# Mutations in a two-helix minibinder against a mycobacterial DUF2254 protein

Target, a DUF2254 domain-containing protein from Mycobacterium: MHIGFERTLHQDVRFGLRQLVDIALRALSPAINDPYTAIQVVHHLSAVESVLAARALPDDVRRDGAGELLVWLPYPGFAAYLQVGCGQVRRYGMHEPLVLAALLQLLSAVAQNCVDPSRRAAVRTQIALVARAAQRELADEADRALVVSAAARATEVVENPGTLAPSSSAFGQVAAAQAAASTITAAEDPDIR

Starting minibinder, 63 residues: MSEEEEEERKRLRKEILEILIKMLEKIKEDMKKNSGGSRKNDGVYIEQIEEYLKMLREKAKEL

In silico complex, binder last:
Amino acid sequence: MHIGFERTLHQDVRFGLRQLVDIALRALSPAINDPYTAIQVVHHLSAVESVLAARALPDDVRRDGAGELLVWLPYPGFAAYLQVGCGQVRRYGMHEPLVLAALLQLLSAVAQNCVDPSRRAAVRTQIALVARAAQRELADEADRALVVSAAARATEVVENPGTLAPSSSAFGQVAAAQAAASTITAAEDPDIR
Amino acid sequence: MSEEEEEERKRLRKEILEILIKMLEKIKEDMKKNSGGSRKNDGVYIEQIEEYLKMLREKAKEL
């Protein structure tokens, strides 16, 4: 099938996530072996995934001037975007405990921004995959414990969404910045309507 | 689908592209700040990032 448009919303999102991921994978390649750069990329990737976790993303739909449907590309789901951001970094960084810990920090931040249980379930799945990779691939007990500990903290965030209710949670965590942030993030949650 | 939904989709798409551009710029800045002996390959990262930025900026202009 030939689609009449070069890029759609979901293709642009996937492309951008892959660009960030590709930088991290290059940093983790044996020839470069620069886990510090990969960790920095994961921190920036966290910001993008958190935005995606908080937003309602529509299907890609295009119509002609008469309103007739030309293109319908379903939204692939938040789980798919999270897998793009996490999956290969986990696989290529599975021998780097600090890379795995950085992924768990990303998953914690994302969990705080998830607007529904299905997105939190996607985060839970990725936490489990990171923890299993650490248990399987890290020879050093202290390294395994570091990652398992980070996974437990991320799981606590995923499992306690009630303490992060839209009216209170963002304000509590950013009390010092509340004067700057309180008017924007706390005012509306589109999924509550 | 209404015209309001289509305009919202365009706005969301532009917003996400701008976030991606911002993150790539930050990664580039981080690489410049973190130079050292093991950072010999920073030029290759920067060239890759500059190419990605060009593509995303061109796309954002069309929206």

The site was mostly helical. Target Val13, Leu20, Ile23, Val48 and Val51 offered a nonpolar surface, with charges at Arg7, Asp12, Arg26 and Arg55. The binder laid two helices, joined by a loop, across it. All structures and outcomes here were computed, not measured in an assay. Each step was compared with the working design, the best sequence up to that point.

## Both helices along the site

Step 1, E8Y+I19L in helix 1, gave a large predicted gain and became the working design. Glu8 had lacked a steady partner, whereas Tyr8 lay against target Ala56 and Pro58 and hydrogen-bonded to the Ala56 backbone. Leu19 met target Val48 and Val51, as isoleucine had. The ring's added contacts may have helped, but so may the loss of a charge or a better fit of leucine.

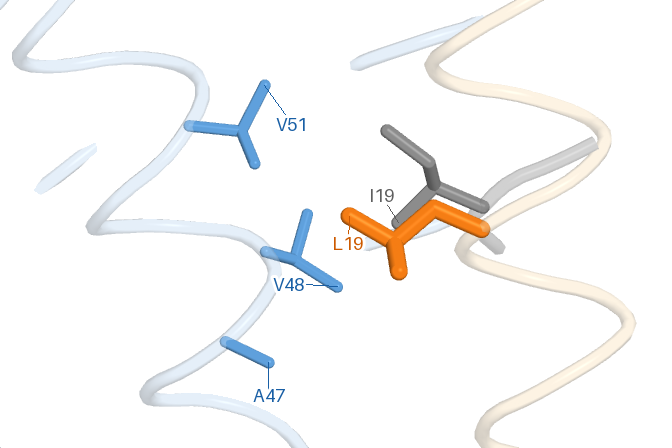
I19L beside target Ala47, Val48 and Val51, with the old side chain gray, the new one orange and target residues blue. These views use one predicted model apiece and draw its polar contacts as dashes; the text goes by what most predictions agree on, which may be fewer bonds.

In step 2, Y45M+K59I in helix 2 was predicted to bind far worse and was dropped. Tyr45 had covered target Arg26, Ala27 and Ile32, while Lys59 had formed a salt bridge with target Asp12. The binder shifted, leaving Met45 against target Val51 and Ile59 only grazing target Ser182. Losing either set of contacts could have unsettled the helix.

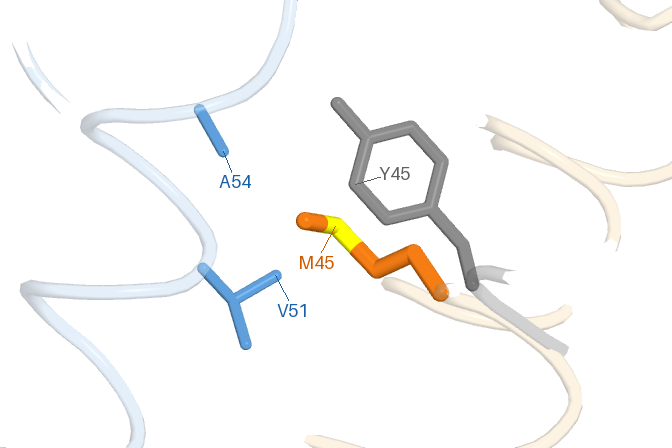
Y45M with target Val51 and Ala54, the old binder overlaid on the new pose.

Step 3, R9Q+E15S+I16F+L24M in helix 1, also came out far behind in the prediction. Ser15 reduced a salt bridge with target Arg55 to a hydrogen bond. Phe16 kept target Val13 and Leu52 but traded Val51 for Leu9 and Arg55. Gln9 still bonded to the target Asp59 backbone, and Met24 still met target Leu20. The binder moved and Tyr8 lost its contacts, perhaps through the ring's bulk or the missing charge pair.

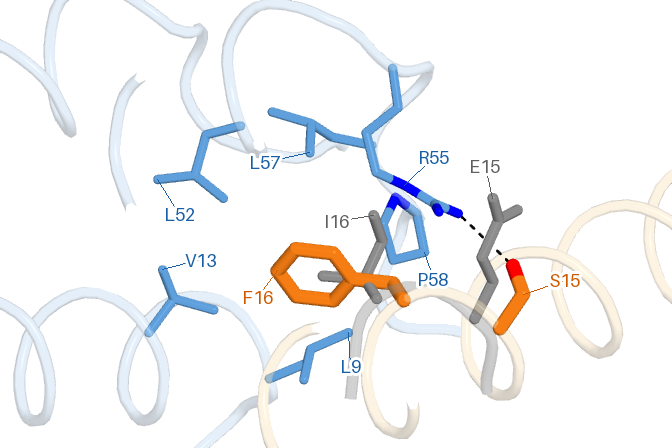
I16F and E15S with target Leu9, Val13, Leu52 and Arg55, the old binder overlaid on the new pose.

## The middle of the interface and its flanks

Computed binding went up in step 4 with M23S+Y45L, and both mutations were carried forward. In helix 1, Met23 had touched target Leu20 and His44; the small, polar Ser23 hydrogen-bonded to His44, while binder Asp30 lost its bond to that residue. Leu45 retained the tyrosine's contacts with target Arg26, Ala27 and Ile32 and added Ile23, a natural partner for an aliphatic side chain. Either mutation could have supplied the gain.

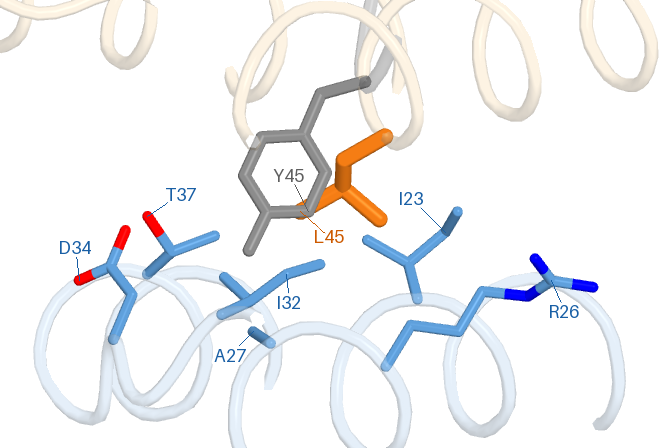
Y45L among target Ile23, Arg26, Ala27 and Ile32.

L19E+S38T, in step 5, was expected to hurt binding and was not kept. Leu19 had rested on target Ala47 and Val48, whereas Glu19 reached only Val48. Binder loop position 38 had no lasting contact before or after. The likelier cause was therefore the carboxylate, which is costly to strip of water against a nonpolar surface.

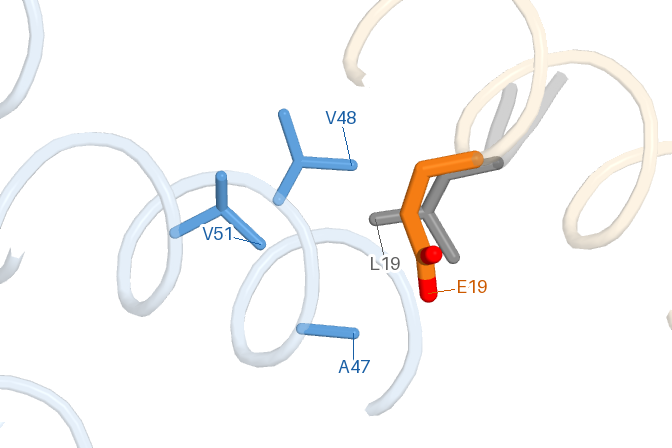
L19E facing target Ala47, Val48 and Val51.

Step 6, E15R+Y52H, brought a large predicted loss. Arg15 put a positive charge beside target Arg55, where glutamate had formed a salt bridge. In helix 2, Tyr52 had spanned target Gln19, Asp22 and Ile23, hydrogen-bonding to Asp22; His52 lost Asp22 and bonded to Gln19 instead. Turning attraction into repulsion was a plausible cause, although the histidine may have contributed.

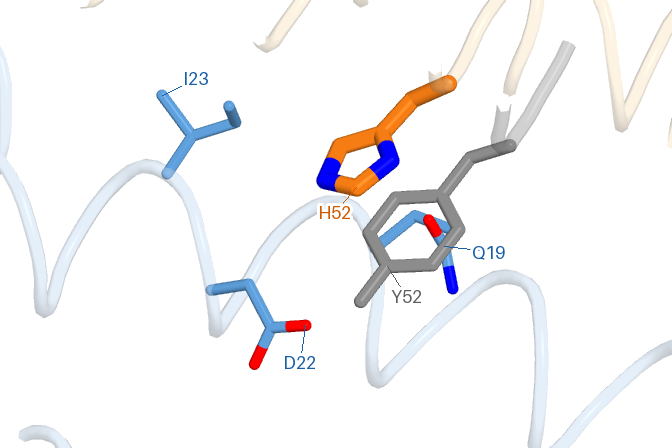
Y52H with target Gln19, Asp22 and Ile23.

## Around target Arg7, Phe15 and His44

In step 7, L20V+N41G+M55Q+K59R was predicted to bind better and became the working design. Near the end of helix 2, Arg59 kept the lysine's salt bridge to target Asp12 and its contact with Phe15. It added packing and a backbone hydrogen bond with target Arg7, despite their like charges, and binder Arg13 also bonded to the Arg7 backbone. Val20 stayed on target Gly16 and Leu20, Gln55 stayed on target Phe15, and Gly41 in the loop gave up a bond to the target Ala31 backbone. The richer network around Arg7 may explain the gain, but no mutation was tested alone.

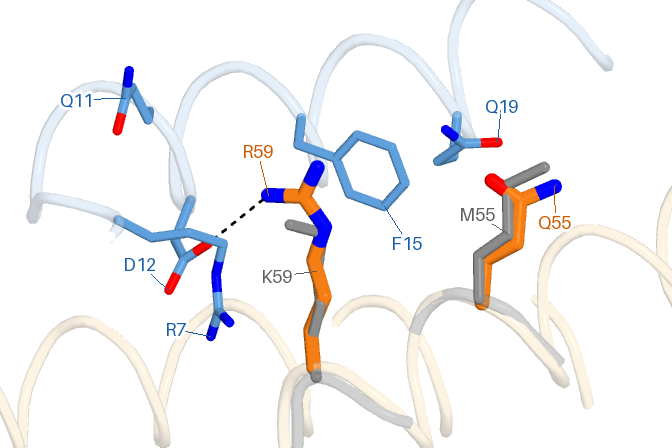
K59R and M55Q with target Arg7, Asp12, Phe15 and Gln19.

Step 8, K26E+V44M, left computed binding about the same, so the working design stood. Glu26 in helix 1 leaned on target His44 as lysine had, suggesting that this contact depended little on charge. Early in helix 2, Met44 only brushed target Ile32, against which valine had packed, with no evident cost.

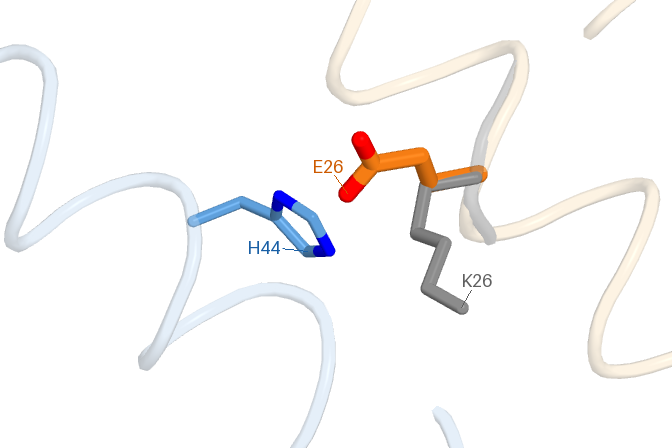
K26E beside target His44.

## The target's Pro58 loop and Asp22 patch

R9L+K26E, in step 9, came out level in the prediction and was not adopted. Arg9 had touched target Leu9 and Pro58 and hydrogen-bonded to the Asp59 backbone. The new leucine kept only Pro58, which binder Tyr8 no longer reached, while Glu26 again met target His44. The bond to Asp59 thus appeared dispensable.

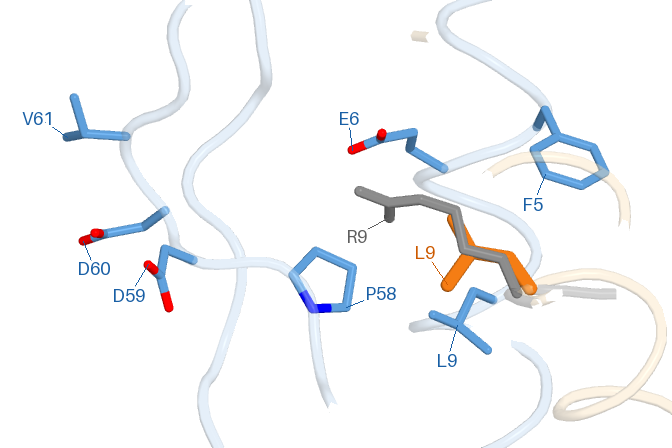
R9L with target Leu9, Pro58 and Asp59.

Step 10, R9I+Y52M, likewise gave no clear predicted change and was set aside. Ile9 lost the bond to target Asp59 but added target Phe5 to its packing partners. Met52 stayed on target Gln19 and Ile23 while losing Asp22. Unless the mutations offset each other, a flexible nonpolar side chain could stand in for the tyrosine.

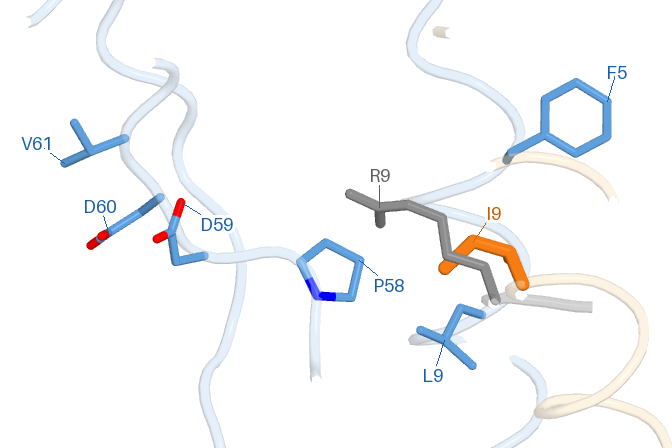
R9I with target Phe5, Leu9, Pro58 and Asp59.

With Y52W+R59V in step 11, computed binding went down. Trp52 covered the same target residues as tyrosine, without the hydrogen bond to Asp22. Val59 still touched target Arg7 but lost the backbone bond there, the Asp12 salt bridge and the Phe15 contact. Because step 10 had tolerated losing the Asp22 bond, the short, uncharged valine was the stronger suspect, though tryptophan's bulk could not be excluded.

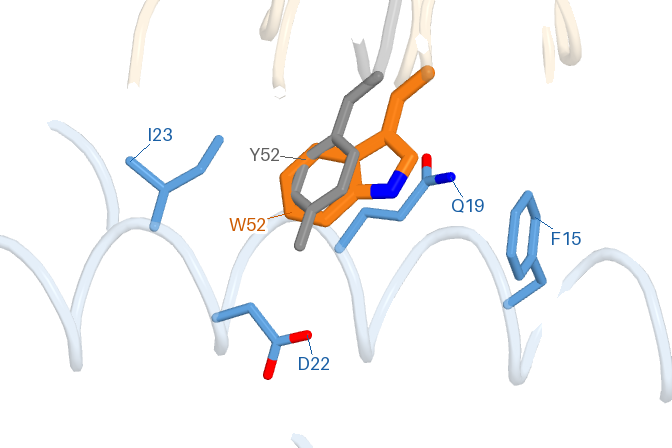
Y52W with target Phe15, Gln19, Asp22 and Ile23.

Step 12, Y8M+R9Q+L17Y+D42E, was predicted to bind about as well as the working design, which was retained. Met8 lost the tyrosine's hold on target Ala56 and Pro58, and Gln9 kept only target Leu9. Tyr17 added a hydrogen bond to target Asp12, which leucine had merely touched, and Glu42 escaped the like charge of target Asp34. Either these changes balanced, or the Tyr8 contacts mattered less than step 1 had suggested.

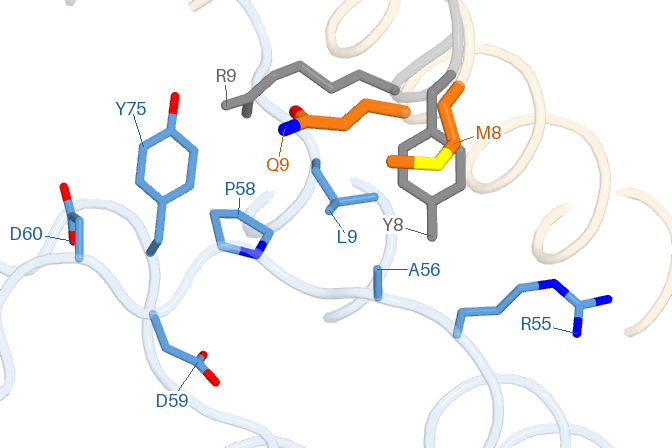
R9Q and Y8M with target Leu9, Ala56, Pro58 and Asp59.

## Along helix 2

In step 13, V20N+K40T+Y52F+E62K made little difference to computed binding and was not carried forward. Phe52 preserved the tyrosine's packing without its bond to target Asp22, again suggesting that the hydroxyl was optional. Asn20 kept target Gly16 but lost Leu20, Thr40 gave up a glancing contact with target Ala31, and Lys62 lost the salt bridge that glutamate had made with target Arg7.

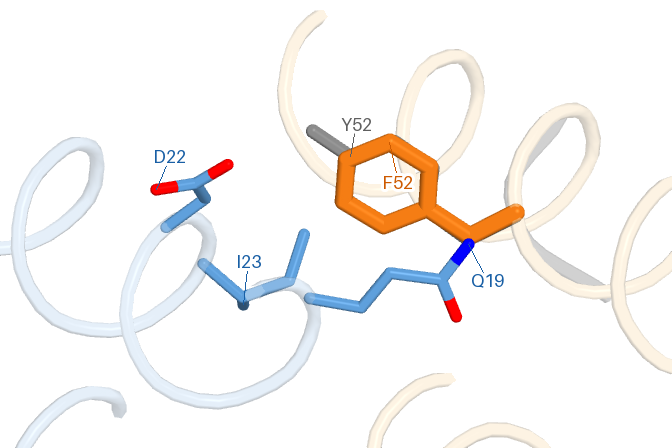
Y52F against target Gln19, Asp22 and Ile23.

A predicted loss followed V44I+L45A+Y52F+R59L in step 14. Val44 and Leu45 had between them covered target Arg26, Ala27 and Ile32, but Ile44 and Ala45 only skimmed Arg26. Leu59 remained against target Arg7 and Phe15 without the backbone bond or the Asp12 salt bridge. Phe52 packed as in step 13, so the thinner packing at binder positions 44 and 45 and the missing charge at 59 were likelier causes.

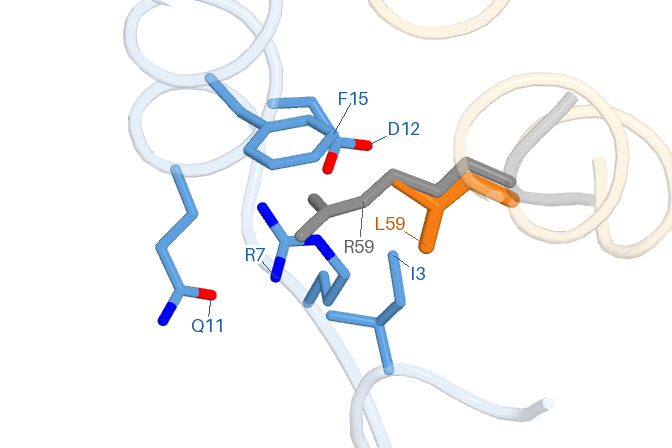
R59L with target Arg7, Asp12 and Phe15.

## Around target Val13, Phe15 and Arg55

Step 15, Y8I+L12R+I16L+R59E, was predicted to bind far worse. The binder could not be placed reliably, so no new contacts could explain the result. In the working design, Leu12 lay against target Leu9 and Arg55, Ile16 sat among target Val13, Val48, Val51 and Leu52, and Arg59 paired with target Asp12. In that arrangement, Arg12 and Glu59 would probably each have faced a like charge, and Ile8 would have removed the ring from target Pro58.

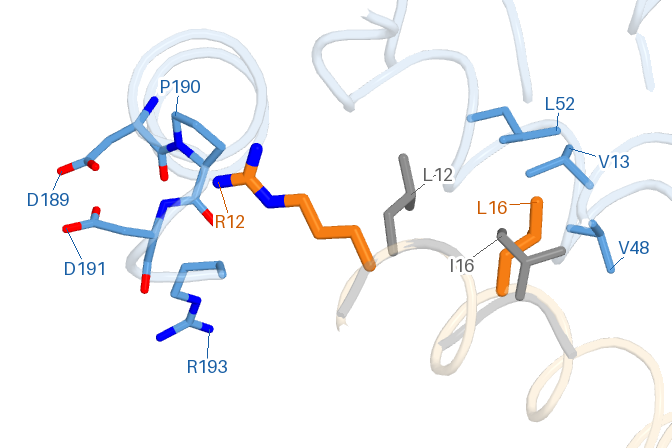
I16L and L12R with target residues including Val13, Val48 and Leu52, the variant overlaid on the earlier design's pose.

E15P+L56H, in step 16, came out behind in the prediction. The binder took a different pose, in which Pro15 had no stable partner to replace target Arg55. Leu56 had packed against target Phe15 and Gln19, whereas His56 made only faint contact with target Gln178. Proline may have disturbed helix 1 as well as removing the salt bridge, and the more polar histidine may have suited Phe15 poorly.

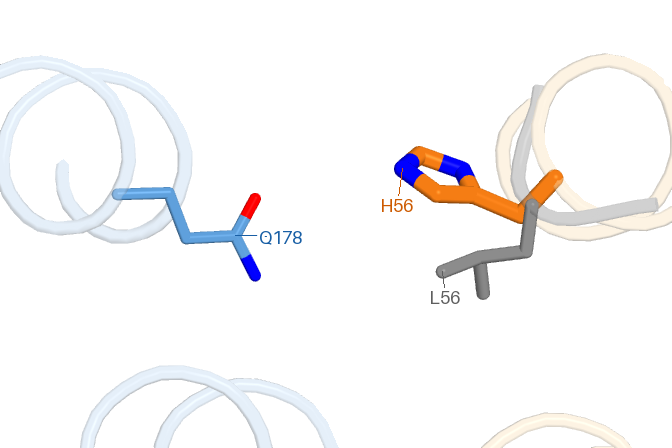
L56H with target Gln178, the old binder overlaid on the new pose.

## The interface as a whole

The best design was that of step 7, carrying E8Y+I19L+L20V+M23S+N41G+Y45L+M55Q+K59R. It was predicted to bind far better than the start, with a confidently modelled interface.

Final sequence: MSEEEEEYRKRLRKEILELVIKSLEKIKEDMKKNSGGSRKGDGVLIEQIEEYLKQLRERAKEL

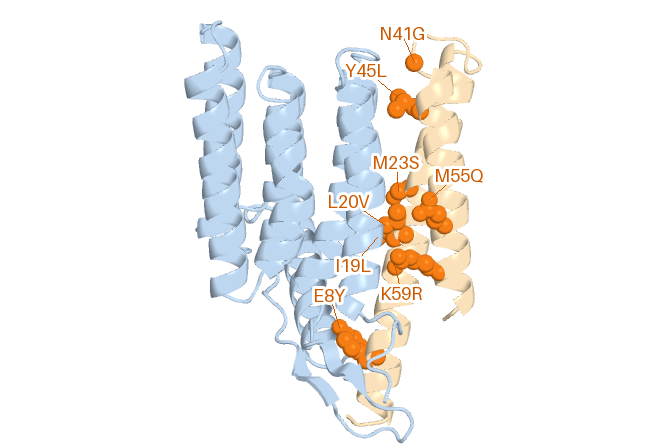
The final complex, with the target pale blue, the binder pale orange and side chains that differ from the start as orange spheres.

The predictions favored a nonpolar core flanked by complementary charges. In the core, binder Ile16 and Leu19 covered the patch around target Val48, and Leu45 lay against target Arg26, Ala27 and Ile32. On the flanks, they favored an acid at binder position 15, facing target Arg55, and a long basic side chain at 59, facing target Asp12. Every variant that removed either charge lost computed binding, although each also carried other mutations.

Binder Tyr8 at the target's Pro58 loop and Ser23 at target His44 accompanied predicted gains without being isolated. Binder position 52 accepted tyrosine, phenylalanine or methionine against target Gln19 and Ile23, and positions 9 and 26 were permissive. The predictions argued against like charges opposite target Arg55 or Asp12 and against an acid at binder position 19. Less certainly, they disfavored a bulky ring at 16, alanine or methionine at 45, histidine at 56 and proline within helix 1.